Q: The target is a TFIIB-type domain-containing protein from Pyrobaculum.

Target sequence: MVCPKCGSRDIVLLPTNEYVCKKCGYKWPMPQPDYMWIETEVKKAKLFEKFIDAPVENCEELLAQLLKELDEKNAKLLAAKILMQRAERRKLTATELKKLYEDAERCLQ

Starting binder sequence: SEREERRERYSNEELILVVLFLALDPDEESLERILFFLQQEYNIAAGYREEIEEDPDDSEEELEKVEKNMKELEKGMNILEKGIAKLQ

Folding the sequences together gives this model.
């Protein structure tokens, strides 16, 4: 991040939630964090860790578990992400990889 | 309590887990969102540090905990800033 006025990287965050450039003195507000988004991402990260190596093997089983905690869009995206990461981490044949990618694609429908 | 909210909304372990999860498929917008969150948590901790420094009854142990937390947040922010710059 750089000062929008002078391009300096010499920036300090004030207790008032403002940045100040120590080179030119320009101040600008810190953007508000999206707390709803962060809360959802923490939940998704925890569910990813729980299920990446769990014996829940296919799209339908993953969705059934994830929908208990997440809305439909996030559950579908996370299920697909888990399946894609399993494909990348496991030593699979080309046929097995194709089936796994097809299963992940089905989650997104 | 307002003091609990200012001090510890998410553990450092939870924040690390999110960073690792986002690193699986990184994009500038997602990394910037977590960066803004860490910056807010840093500012909350700085305000709490000032409250401790103004209270003569508070222990140096509590001050050390807050300063350690702030240092960890700053390290995380630096890593994210570098990662965002590489995507630009």
């Amino acid at each position: 991040m750089v000062c929008p006025k002078c391009g300096s990287r010499d920036i300090v965050l004030l207790p008032t939630n403002e940045y100040v450039c120590k080179k030119c003195g320009y101040k600008w507000p810190m953007p508000q964090p999206d707390y709803m988004w962060i809360e959802t991402e923490v939940k998704k990260a925890k569910l990813f860790e729980k299920f990446i190596d769990a014996p829940v093997e296919n799209c339908e089983e993953l969705l059934a578990q994830l929908l208990k905690e997440l809305d439909e869009k996030n559950a579908k995206l996370l299920a697909a992400k888990i399946l894609m990461q399993r494909a990348e981490r496991r030593k699979l044949t080309a046929t097995e990889l194709k089936k796994l990618y097809e299963d992940a694609e089905r989650c997104l429908q | 309590s307002e003091r609990e909210e200012r001090r510890e909304r998410y553990s450092n372990e939870e924040l690390i887990l999110v960073v690792l999860f986002l690193a699986l498929d990184p994009d500038e917008e997602s990394l910037e969102r977590i960066l803004f969150f860490l910056q807010q948590e840093y500012n909350i901790a700085a305000g709490y540090r000032e409250e401790i420094e103004e209270d003569p009854d508070d222990s140096e142990e509590e001050l050390e905990k807050v300063e350690k937390n702030m240092k960890e947040l700053e390290k995380g922010m630096n890593i994210l800033e570098k990662g965002i710059a590489k995507l630009q």

A: All structures and binding outcomes here are computed predictions, untested by experiment.

Q: Does binding rise after V18F+R33I in the binder?

A: No, predicted binding falls sharply, and the start remains the running best. Val18, in the binder's first helix, rests against target Glu41 and Val42, while Arg33, in the second, lies against target Trp37. The variant cannot be placed reliably, so its contacts are unknown. Crowding by the larger Phe18 and loss of the arginine are both possible causes.

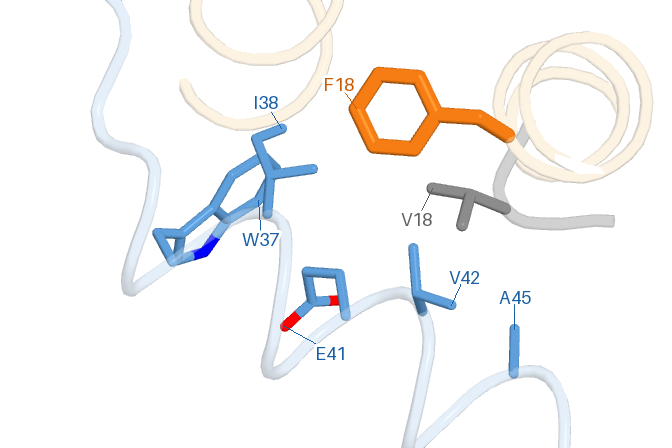
V18F is overlaid on the earlier pose near target Glu41 and Val42, with the old side chain gray, the new one orange and target residues blue. Throughout, dashed lines are the polar contacts of just the one model drawn; the text counts only contacts that most of the models share.

Q: Would Q40H make a stronger or weaker binder?

A: Stronger, by prediction, so it is carried forward. Gln40, in the binder's second helix, sits against Met30 and Pro33 in a target loop, and His40 keeps both partners. A flat, less flexible ring may fit these nonpolar side chains better.

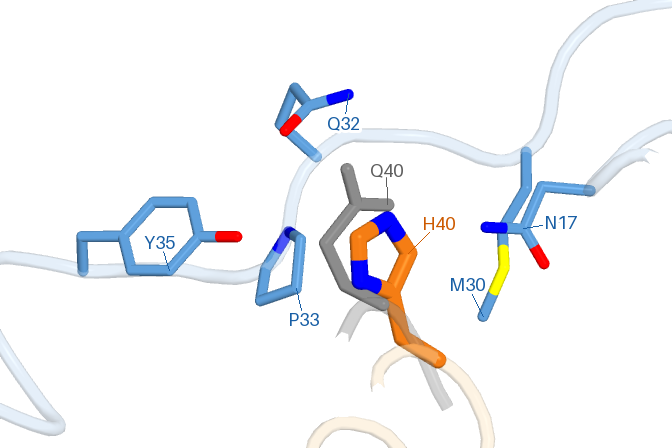
Q40H is shown with target Asn17, Met30 and Pro33.

Q: Is F21I+L24Y a favourable change?

A: No, it is predicted to be unfavourable and is dropped. Binder Phe21 reaches Lys44, Ala45, Phe48, Leu78 and Lys81 on the target's helices. Ile21 packs against only Ala45 and Phe48, with a backbone hydrogen bond to Lys81. Replacing binder Leu24 with tyrosine keeps target Phe48 and Gln85 but gives up Lys81. Reduced packing at either position could contribute.

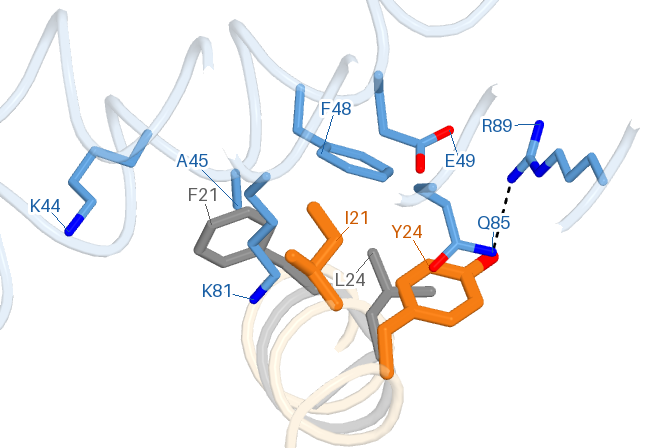
F21I+L24Y is shown with target Ala45, Phe48, Lys81 and Gln85.

Q: Does binding go up with F21Y+F36S?

A: No, predicted binding stays about flat, and the running best stands. Binder Tyr21 keeps the same neighbours as Phe21. In the second helix, Phe36 lies against target Pro31 and Pro33, whereas little Ser36 only grazes Met30. Binder Leu22 and Asn43 gain contact with target Trp37 and Leu13 respectively, perhaps offsetting that loss.

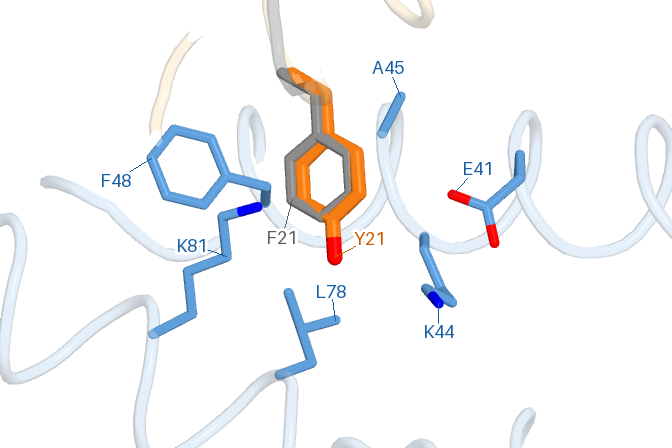
F21Y is shown among target Lys44, Phe48, Leu78 and Lys81.

Q: Is the binder stronger or weaker with R33W?

A: It is modelled as weaker, so Arg33 stays. This binder arginine both lies against target Trp37 and forms a salt bridge with Asp34. Trp33 touches target Pro33, Asp34 and Trp37 but cannot pair charges. The salt bridge seems worth more than the added packing, even with new contacts elsewhere to target Met1.

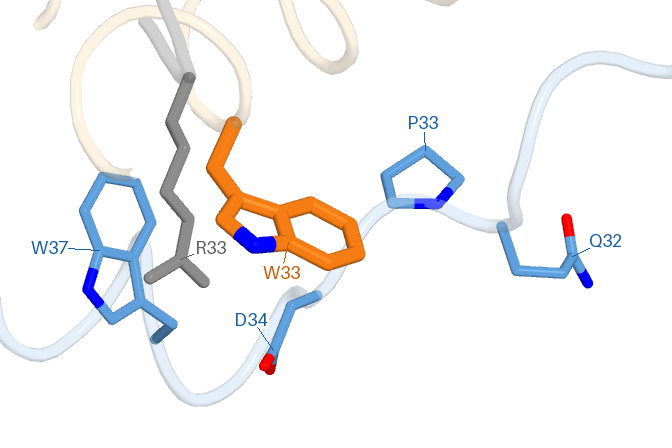
R33W is shown beside target Pro33, Asp34 and Trp37.

Q: Would you call F21D+F36N favourable?

A: Neutral in the predictions, and neither mutation is kept. Binder Asp21 gives up the ring's packing and sits near the like charge of target Glu41, but gains a salt bridge and a backbone hydrogen bond to Lys81. Binder Asn36 loses target Pro33, yet still touches Pro31 and hydrogen-bonds to its backbone. The polar gains may balance the losses.

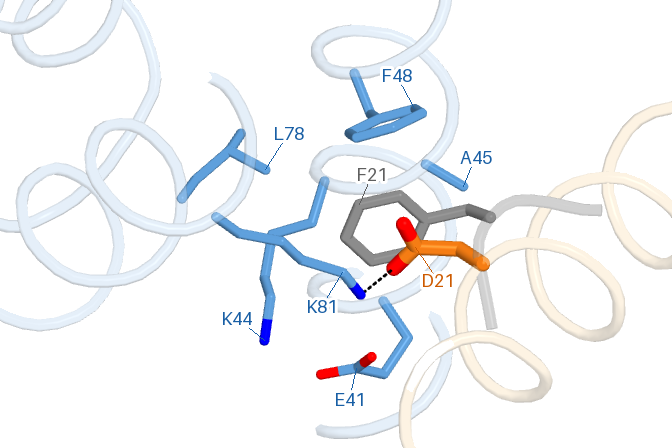
F21D is shown with target Glu41, Phe48 and Lys81.

Q: Does S30I+H40I raise binding?

A: No, predicted binding drops steeply, and the running best is unchanged. Binder Ser30 only brushes target Trp37, while His40 sits against Met30 and Pro33. No dependable pose emerges for the variant. A branched isoleucine may fit poorly where the histidine ring lies, but this round cannot separate the mutations.

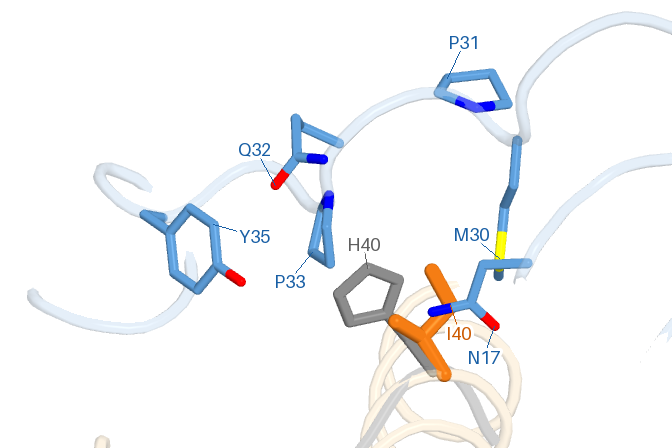
H40I is overlaid on the earlier pose near target Met30, Pro31 and Pro33.

Q: Would S30L+R33Y strengthen or weaken the binder?

A: It is expected to weaken it, and is set aside. Binder Leu30 makes fuller contact with target Trp37 than serine does. Tyr33 also meets Trp37, but replaces the salt bridge to target Asp34 with a hydrogen bond to its backbone. Losing that charge pair is again a plausible cost, although binder Glu28 and Glu32 gain salt bridges to target Arg9.

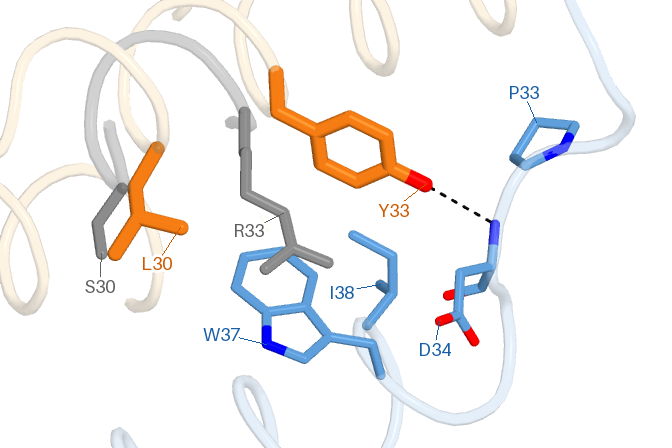
S30L+R33Y is shown near target Asp34 and Trp37.

Q: Is F21W+F36V favourable for binding?

A: Yes, it is predicted to be favourable and becomes the running best. Binder Trp21 keeps the packing of Phe21 and adds a hydrogen bond to target Glu41, which its ring NH can supply. The smaller Val36 holds target Pro31 and releases Pro33. Binder Glu32 and Gln88 also pick up target Met1 and Arg9 respectively. Neither mutation can be credited alone.

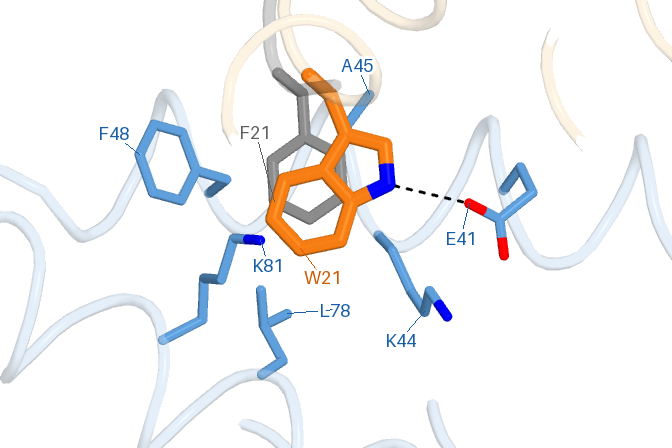
F21W is shown with target Glu41, Lys44, Phe48 and Lys81.

Q: Does binding increase after W21F+I34L?

A: Yes, predicted binding rises, and both mutations are carried forward. Binder Phe21 loses the hydrogen bond to target Glu41 but retains the packing. Leu34, in the second helix, touches target Trp37 as Ile34 does, and binder Leu22 now joins it. Better packing around Trp37 may outweigh that lost bond and the contacts shed at target Met1, Met30 and Pro33, though neither mutation is isolated.

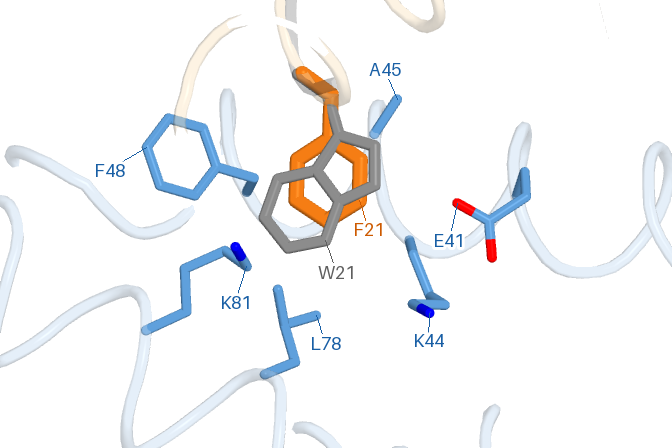
W21F is shown with target Glu41, Ala45, Phe48 and Leu78.

Q: Is D25A+Q88I stronger or weaker?

A: Weaker, as modelled, so it is not kept. Binder Asp25, in a loop, has a salt bridge to target Lys81, which Ala25 hardly reaches. At the binder's end, Ile88 replaces Gln88's hydrogen bond to target Arg9 with simple packing. Both mutations remove a polar partner from a charged residue, which may explain the decline.

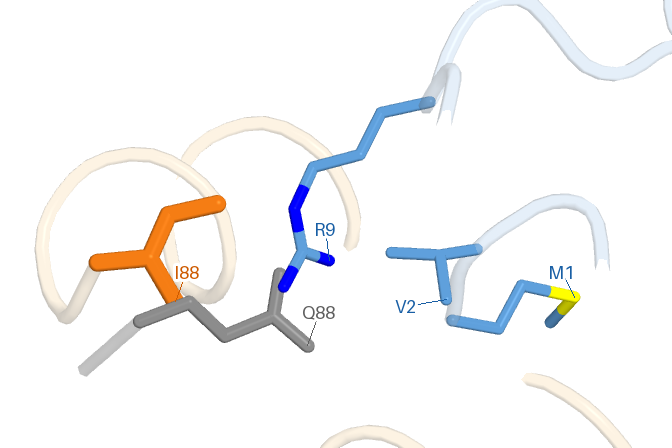
Q88I is shown near target Met1, Val2 and Arg9.

Q: Does S30Y+Q88W count as favourable?

A: No, the prediction is unfavourable, and the running best holds. Binder Tyr30 lies against target Trp37, which Ser30 already touches in this design. Trp88 rests on target Arg9 without glutamine's hydrogen bond, and binder Asp25 loses its salt bridge. The extra bulk apparently fails to repay the lost polar contacts.

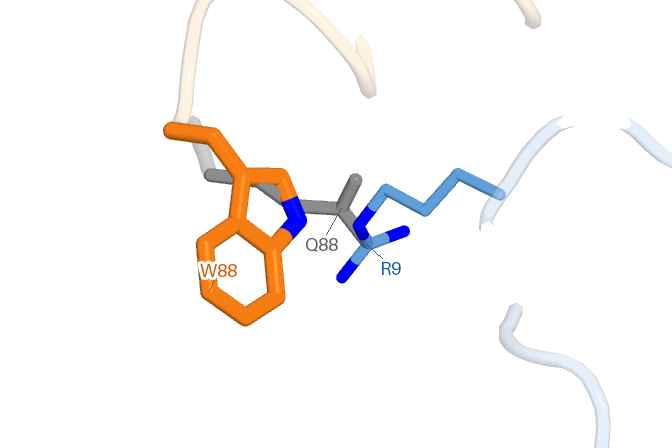
Q88W is shown beside target Arg9, with the earlier binder overlaid on the new pose.

Q: Does binding rise with S30E+F37M?

A: No, it is computed to stay about level, and neither is retained. Binder Phe37 contacts target Tyr35 and Ile38, and flexible Met37 also reaches Pro33 and Asp34. Binder Glu30 still touches target Trp37 but brings a negative charge near Glu41. Packing shifts elsewhere and binder Asp25's salt bridge is lost, so gains and losses may cancel.

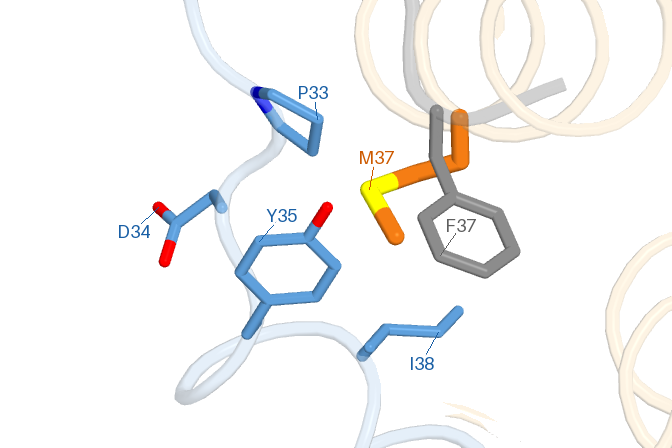
F37M is shown with target Pro33, Asp34, Tyr35 and Ile38.

Q: Would E53K give a stronger or weaker binder?

A: Neither, as predicted binding is comparable, and Glu53 stays. Neither side chain at this second-helix position has a lasting contact with the target. Binder Asp25's salt bridge to target Lys81 disappears here too, suggesting that it contributes little.

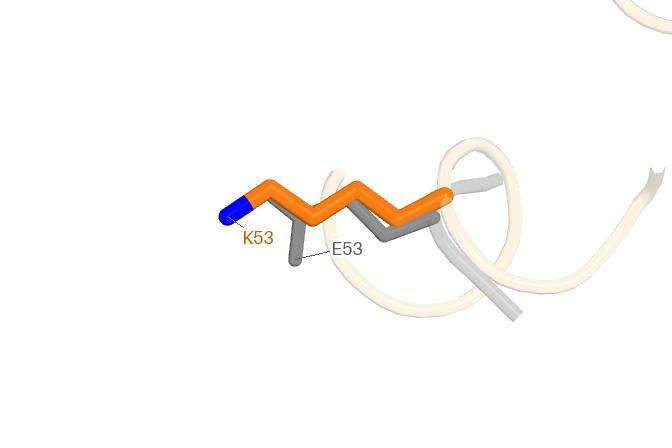
E53K is shown with no target residue close enough to draw.

Q: Is Q39L a favourable mutation?

A: No, it is predicted to be unfavourable, so Gln39 stays. This second-helix residue lies against target strand residues Leu13 and Tyr19 and hydrogen-bonds to Tyr19. Leu39 cannot make that bond and touches Met30 instead. Binder His40 also loses a hydrogen bond to the target Pro31 backbone, and Asn43 loses target Leu13, so glutamine probably helps seat this stretch of helix.

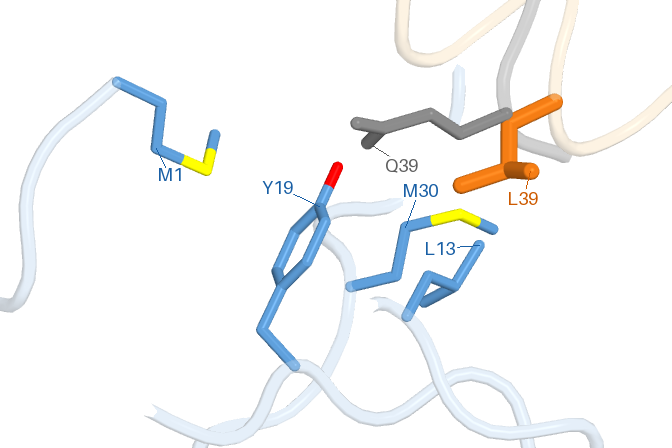
Q39L is shown with target Leu13, Tyr19 and Met30.

Q: Does binding go up after F21W+N43A?

A: No, predicted binding falls sharply, and both are dropped. Binder Trp21 again keeps the packing and hydrogen-bonds to target Glu41. Binder Asn43 touches target Leu13 and Pro15 and hydrogen-bonds to Asn17 and the Leu14 backbone, whereas Ala43 keeps only Leu13. Binder His40 and Gln88 lose hydrogen bonds too. Since Trp21 is tolerated in an earlier round, N43A is the likelier cause, though it is not tested alone.

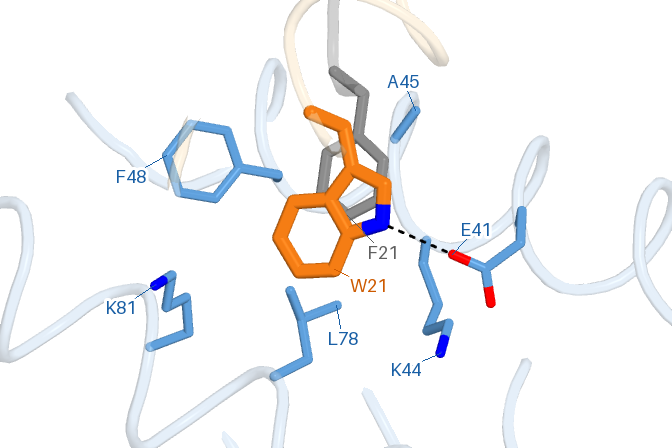
F21W is shown among target Glu41, Phe48, Leu78 and Lys81.

Q: Which design is best overall?

A: The one carrying I34L+F36V+Q40H, which is predicted to bind far better than the start and has a confidently modelled interface.

Its sequence: SEREERRERYSNEELILVVLFLALDPDEESLERLLVFLQHEYNIAAGYREEIEEDPDDSEEELEKVEKNMKELEKGMNILEKGIAKLQ

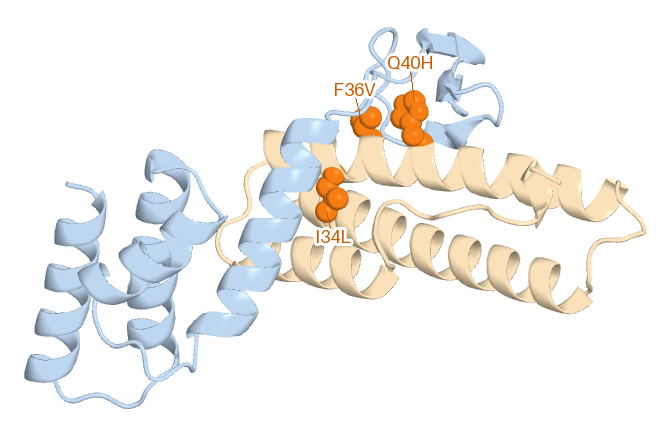
The whole complex is shown with the target pale blue, the binder pale orange and the I34L+F36V+Q40H side chains as orange spheres.

Q: What does this target want from a binder?

A: Against the target's helices, the favoured design packs Tyr10, Leu17, Val18, Phe21, Leu24 and Phe37, pairs Glu14 with target Lys46, and sets Leu22 and Leu34 against target Trp37. An aromatic ring suits binder position 21, although aspartate is comparable when accompanied by Asn36. Position 36 does not appear to need a large ring.

Along the target's loops and strands, the predictions favour polar binder side chains that also pack: Arg33 for target Asp34, Gln39 for Tyr19, His40 for the Met30 to Pro33 loop, and Asn43 for Asn17 and the Leu14 backbone. Single mutations support the choices at 33, 39 and 40, while the cases for Asn43 and for Gln88, which bonds to target Arg9, rest on paired ones. No variant enlarging binder Ser30 comes out ahead. Above all, the predictions argue against trading the polar contacts at 33, 39, 43 and 88 for nonpolar packing alone.